# Minibinder substitutions against a PLD phosphodiesterase domain-containing protein

The target was a PLD phosphodiesterase domain-containing protein from Bacillota.

Target sequence: MKEKGESIAEESVNSIFDKDNFFSVYSNDVMNAAREILIVSPFITRKRTLQMMKYLTVALENKVRVIVVTRPGEDFKEKDRSRIQETVDIMKNAGISIIFKSQIHQKYAVIDQRLVRYGSINLLSFGNAEESIMRLDSLNIASELTCSIENM

Starting binder sequence: MSRAERKRRRLRELYRLGDNVIDANNRLLRALRSPRASARTKRRRLRQLQADVAELQVLIATPA

Here is the predicted structure of the unmutated complex.
């Protein structure tokens, strides 16, 4: 008998989204998470973070492990550090694990070590330019991205 | 070449190809939203996006 994950998954680029249509699919993937959500977002803003907290809280209540990797305050101008720390504290108080990594540039999420969102959209921050994010269903790519955080 | 070095090279390639797809999609979106972009420009941007996606798909299909 074949195991579900190895035999069922077809690894491909599913879709590419823009700033106007990415959020509903992304929030649905977060709410359907069963094990783990990893979010790599170099920048965070209060507004986008609070928007996502509605969905991340559901995941946390379902015992899903939520990990956010973001830049530490010293990567930013002094005037911005207080707001960044306040936003980090909101996530910590909700039960999210925070990892600080200096000078990261990549923006992605890995859900249940399989579903990948990769792009120019900062998942915990609002952007102003034309931005895109793609959705990948790939065990290999998810593993590679997760391992890159552990080995940085 | 070491296993660690192969993993680093592959990760760099993933970032490069992923960023190429994202950049190509952004260029297409800008053309689609421009009142002045020609149909030829829009087709060119779409073909570039398709080529970049195909290249990324090859990486995805190739185990690390």

All structures and binding effects described here were computational predictions, and none was measured experimentally.

## Contacts along both binder helices

The first trial changed Y to F at position 15, in the binder's first helix. The variant looked like neither a better nor a worse predicted binder than the starting sequence, which remained the working design. Y15 had rested against the target's Q106 and Y118. F15 kept these neighbors, added Y108 and L145, and hydrogen-bonded to Y118 through its backbone. The tyrosine hydroxyl therefore seemed dispensable.

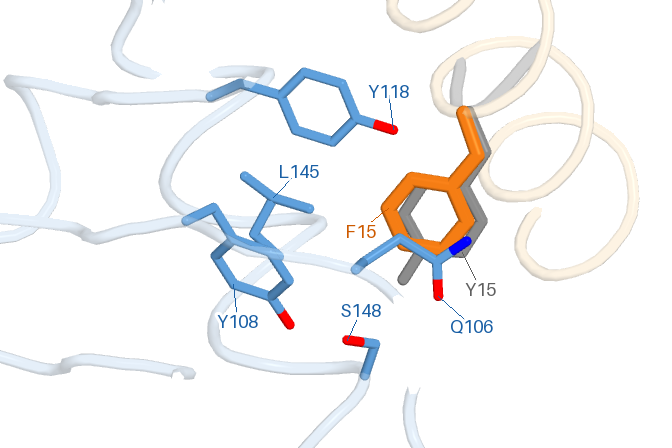
Y to F at position 15 near target Q106, Y108, Y118 and L145, with the old side chain gray, the new one orange and target residues blue. These views use one predicted model apiece and draw its polar contacts as dashes; the text follows the consensus of the predictions, so the two can differ.

The next trial changed Q to H at position 57, in the second helix. The variant was predicted to bind about as strongly as the working design and was not kept. Q57 had touched target S12, whereas H57 lay against V13 and hydrogen-bonded to its backbone. Binder L56 meanwhile lost V13, so the changes may have balanced out.

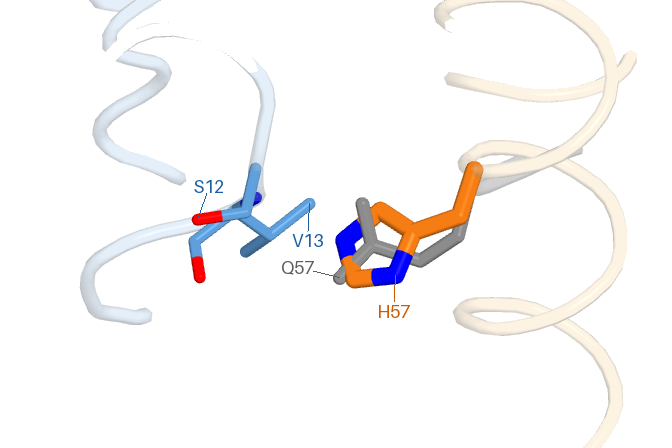
Q to H at position 57, beside target S12 and V13.

Changing L to T at position 29, in the first helix, appeared to have no effect on predicted binding, and the leucine stayed. L29 had only grazed target D18, E130, E131 and S132. The smaller, more polar threonine settled against E130, and the indifferent result suggested a peripheral position.

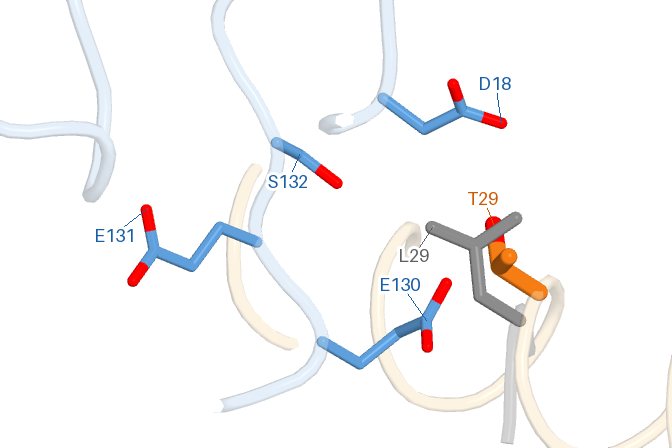
L to T at position 29, near target D18, E130, E131 and S132.

Upon changing D to F at position 19, also in the first helix, the complex was predicted to form less readily. D19 had hydrogen-bonded to target Y118, while F19 found no lasting partner. The rejected substitution probably gave up a polar interaction and left a hydrophobic ring with nothing to cover.

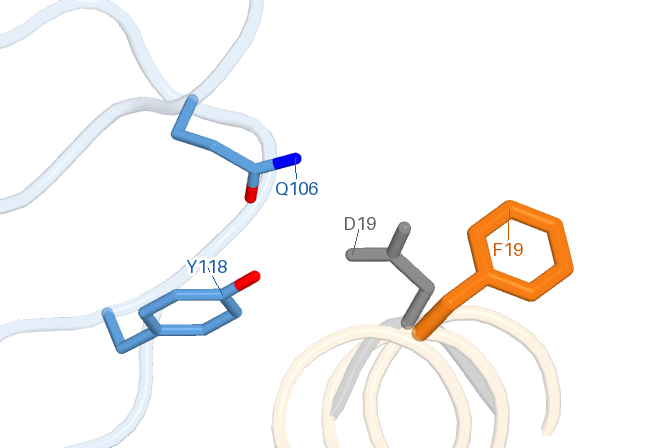
D to F at position 19, near target Q106 and Y118.

Changing I to V at position 22 together with N to F at position 25 gave what was likely a poorer binder than the working design, and both were discarded. These first-helix residues had faced the target's strands: I22 lay over G119, S132, I133 and M134, while N25 touched I16 and hydrogen-bonded to S132. The variant could not be placed reliably on the target. Valine offers less surface and phenylalanine cannot make that side-chain hydrogen bond, but the two effects could not be separated.

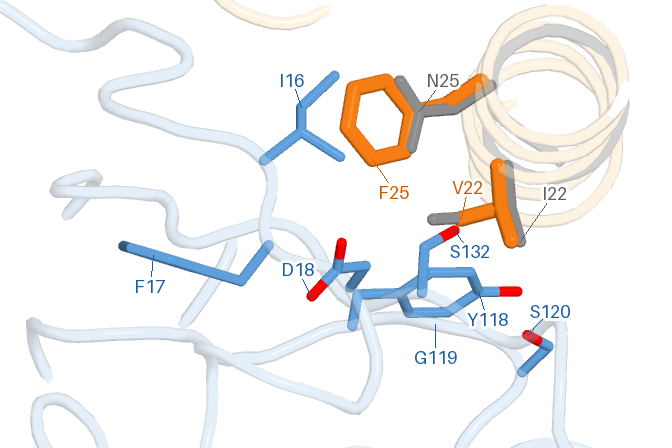
I to V at position 22 and N to F at position 25, near target I16, Y118, G119 and S132.

The variant with L to S at position 29 and I to A at position 60 looked no better or worse in the predictions than the working design, which was retained. S29 only brushed target E130. In the second helix, I60 had touched target E11 and I141; A60 kept I141 and made a backbone hydrogen bond to N140. Binder R30 gained a salt bridge to E130, while binder N26 and R33 lost some polar contacts. Neither large side chain seemed essential here.

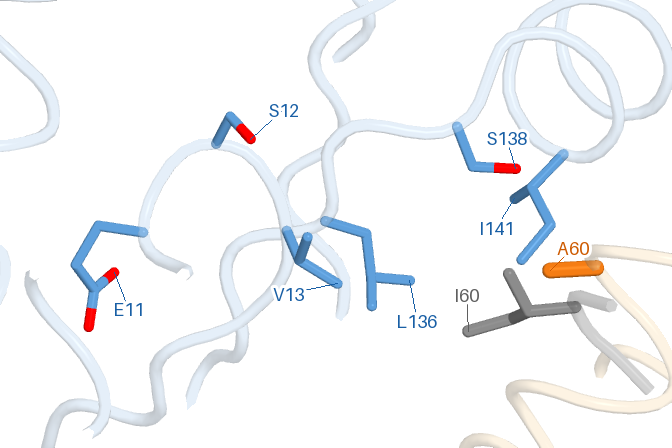
I to A at position 60, near target E11, L136, S138 and I141.

## The first helix against the target's helix and strands

With L to F at position 14, the variant was predicted to bind far more strongly, and it became the working design. L14 had touched I141 and L145 on the target's helix. F14 kept I141 and reached Y118 and L136 on the strands, while binder L11 and Y15 took up contact with L145. The larger, flat ring plausibly filled the hydrophobic space between helix and strands more completely.

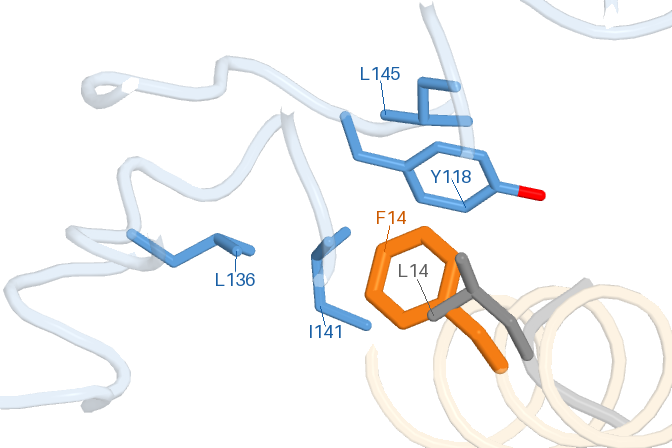
L to F at position 14, among target Y118, L136, I141 and L145.

Changing F to T at position 14 and R to K at position 30 appeared to impair predicted binding, so neither was adopted. T14 touched target I141 and hydrogen-bonded to E144, but no longer reached Y118 or L136. Farther along the helix, K30 only skimmed target E130, against which R30 had rested. The missing ring was a plausible cause, although the lysine may have contributed.

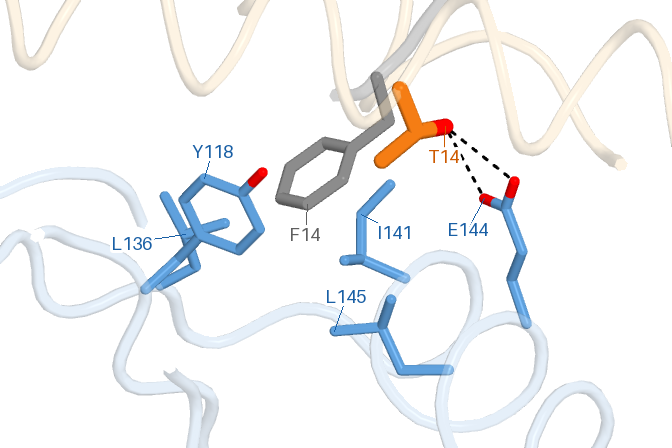
F to T at position 14, near target Y118, L136, I141 and E144.

Upon changing I to F at position 22, the modelled complex formed less readily, and the isoleucine stayed. F22 kept target G119, S132, I133 and M134 and added Y118. However, binder D19 lost its hydrogen bond to Y118, and binder N25 and N26 lost contact with S132 and E131, respectively. There were gains at binder R30 and I60 too, so the contacts did not clearly explain the decline.

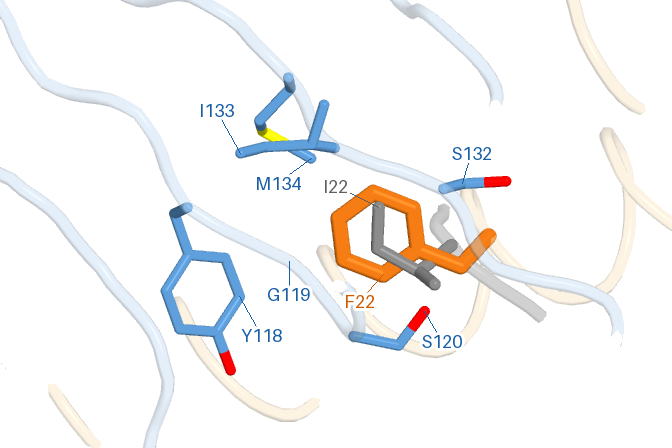
I to F at position 22, over target Y118, G119, S132, I133 and M134.

Y to F at position 15, now tried beside F14, was likely on par with the working design and was not carried forward. Both rings touched target Q106, Y118 and L145, again suggesting that the hydroxyl added little.

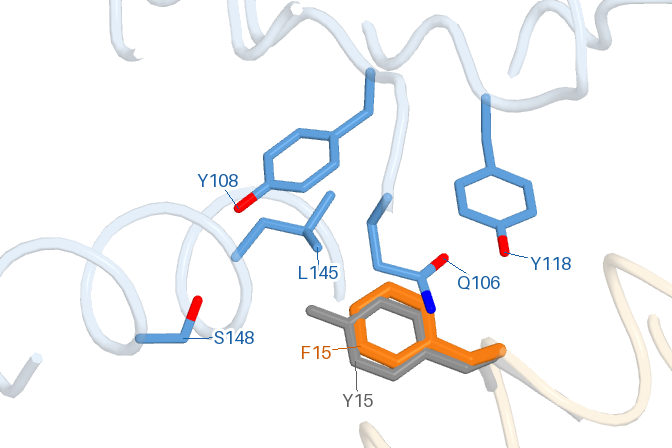
Y to F at position 15, beside target Q106, Y118 and L145.

The variant with F to L at position 14 and R to E at position 30 looked like a far worse predicted binder than the working design and was dropped. L14 returned to target I141 and L145, abandoning Y118 and L136. E30 made no stable contact, perhaps because its negative charge was repelled by target E130. Undoing the earlier gain at position 14 might have been enough to explain the loss, leaving the cost of the charge reversal unknown.

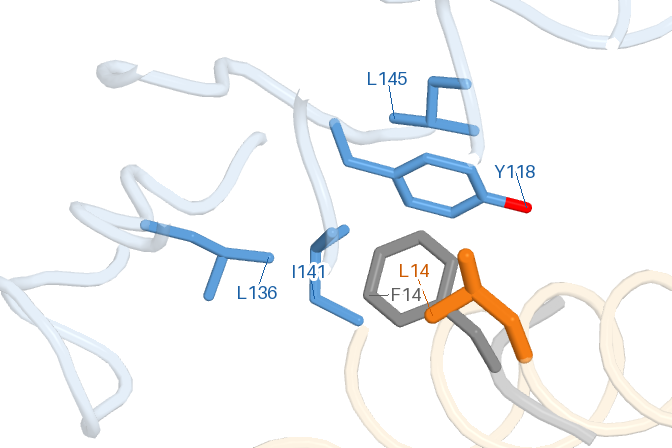
F to L at position 14, among target Y118, L136, I141 and L145.

With I to L at position 22 and R to H at position 33, the variant was expected to bind about as strongly as the working design, which stayed unchanged. L22 covered the same target residues as isoleucine, plus Y118. R33 had formed salt bridges with target D18, D20 and E130, whereas H33 made no persistent contact. Those bridges may have been worth little, as is common in exposed positions, or the leucine may have compensated.

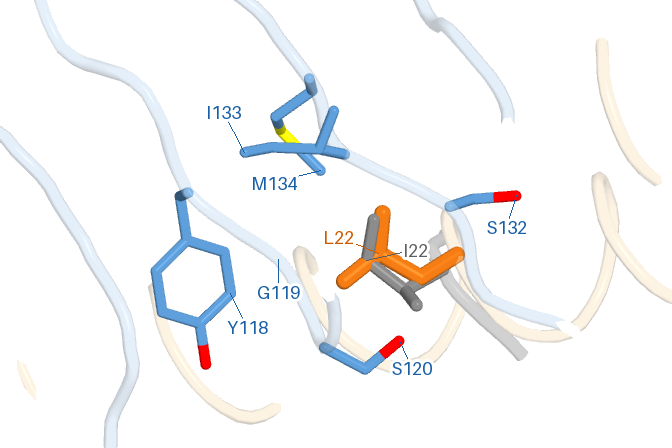
I to L at position 22, over target Y118, G119, S132, I133 and M134.

Changing F to E at position 14 and I to W at position 22 appeared to impair predicted binding severely, and the pair was rejected. No trustworthy binding arrangement emerged, so the new contacts were unknown. Glutamate would bring a charge to the hydrophobic patch around target L136 and I141, and tryptophan might be too bulky over G119 and S132. Either or both could have been responsible.

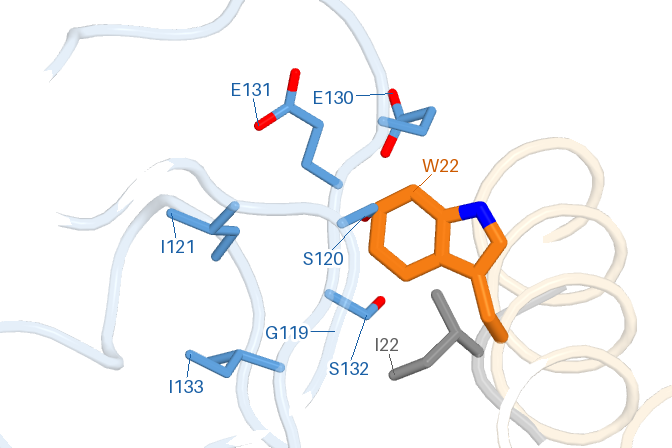
I to W at position 22, with the variant laid onto the earlier design's pose, near target G119, S120, S132 and I133.

## The second helix, the core and the acidic rim

Upon changing V to F at position 53, in the second helix, the complex was predicted to form more readily, and this variant became the working design. V53 had scarcely reached target I16. F53 lay against N14, S15 and M134, and binder Q57 gained a hydrogen bond to N14. Although a few contacts were lost elsewhere, the ring seemed to bridge a gap that valine was too short to cross.

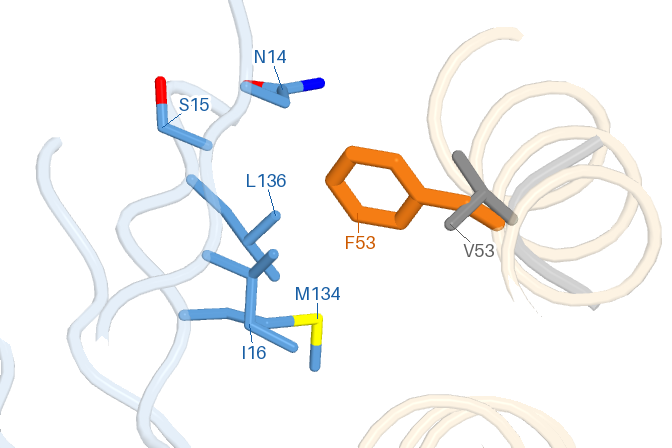
V to F at position 53, near target N14, S15, I16 and M134.

F to L at position 14, this time alone, gave what was likely a far poorer binder than the working design, so F14 stayed. Leucine again touched target I141 and L145 but missed Y118 and L136. This isolated reversal supported the inference that position 14 had to reach the strands, and that hydrophobicity alone was not enough.

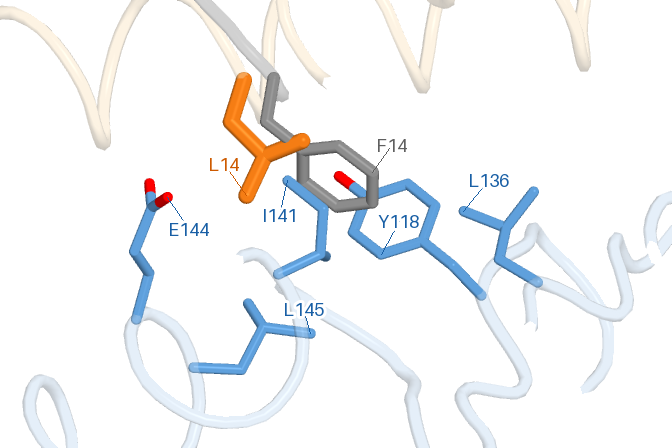
F to L at position 14, near target Y118, L136, I141 and L145.

The variant with L to M at position 29 looked like neither a better nor a worse predicted binder than the working design and was set aside. L29 had lightly touched target D18 and S132, and M29 only grazed D18. As with threonine and serine, the position seemed too peripheral for an uncharged replacement to matter.

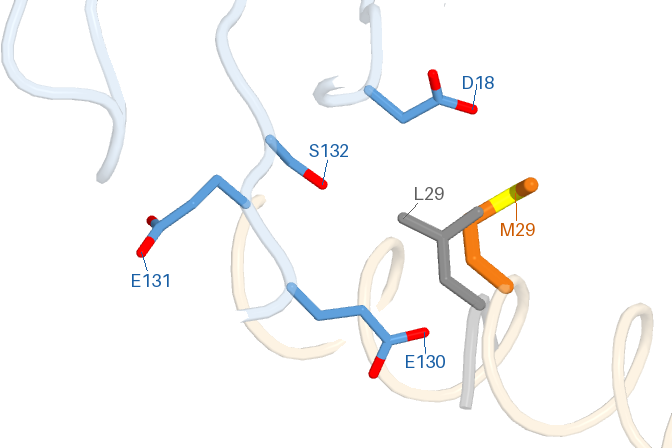
L to M at position 29, near target D18, E130, E131 and S132.

With R to W at position 10 and L to K at position 29, the variant was predicted to bind less strongly than the working design and was not kept. Early in the first helix, R10 had rested against target E144, and W10 touched both E144 and I141. K29 formed a salt bridge with target D18, and binder K7 formed one with E144. Binder L11 lost L145 and F53 lost S15, but the contacts did not clearly account for the result or single out either substitution.

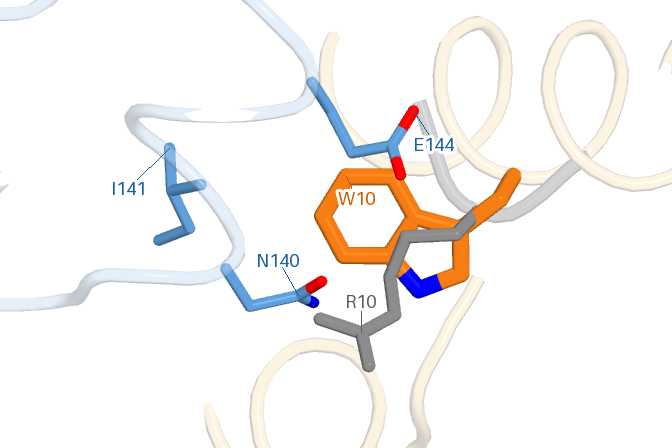
R to W at position 10, near target N140, I141 and E144.

Changing R to Y at position 10 and I to F at position 22 appeared to improve predicted binding, and both entered the working design. Y10 lay against target E144, which gained a salt bridge from binder K7. F22 spread over target I16, Y118, G119, S132 and M134, and binder F53 and L56 both reached L136. The hydrogen bond from D19 to Y118 was lost again. F22 alone had been unfavorable before F53 was present, so the gain could have come from Y10, from a better fit of F22 alongside F53, or from the combination.

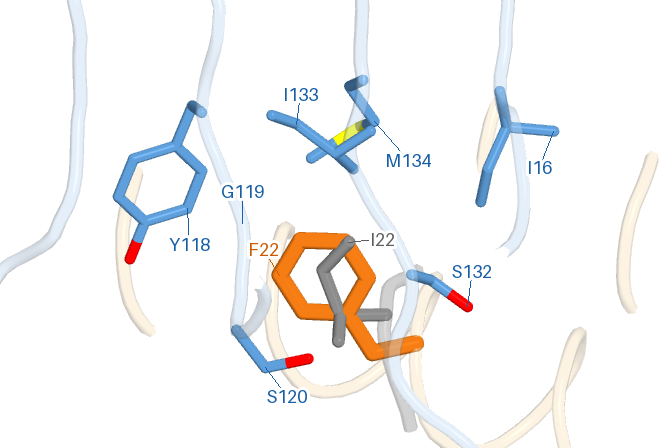
I to F at position 22, over target I16, Y118, G119, S132 and M134.

## The interface as a whole

The best design carried R to Y at position 10, L to F at position 14, I to F at position 22 and V to F at position 53. It was predicted to bind far better than the starting sequence, with a confidently modelled interface.

Final binder sequence: MSRAERKRRYLREFYRLGDNVFDANNRLLRALRSPRASARTKRRRLRQLQADFAELQVLIATPA

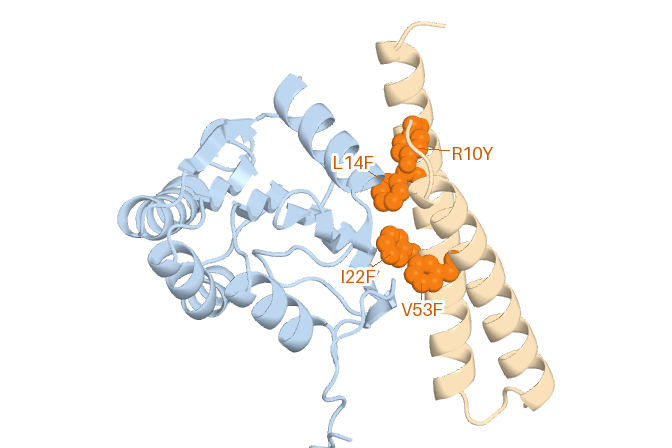
The whole final complex, with the target pale blue, the binder pale orange and the side chains that differ from the start as orange spheres.

The predictions favored a binder that covered the target's hydrophobic surface around Y118, M134, L136, I141 and L145. The clearest preference was for phenylalanine at binder position 14, spanning the target's helix and strands, followed by phenylalanine at position 53, against target N14, S15 and M134. Position 15 accepted either tyrosine or phenylalanine. Position 22 suited a hydrophobic side chain of about isoleucine or leucine size, with phenylalanine favored only in the company of Y10 and F53.

Around this core, the final model paired binder K7 and R30 with the target's acidic E144 and E130, and hydrogen-bonded binder N25 and Q57 to target S132 and N14. These contacts were not shown to be individually necessary, and positions 29, 33, 57 and 60 all tolerated some change.

The predictions argued against leucine at position 14 and phenylalanine at position 19. Paired substitutions also cast doubt on polar or charged residues at 14, valine or tryptophan at 22, phenylalanine at 25, lysine or glutamate at 30, and W10 with K29. Overall, they favored well-fitted aromatic rings in the core more consistently than extra salt bridges at the rim.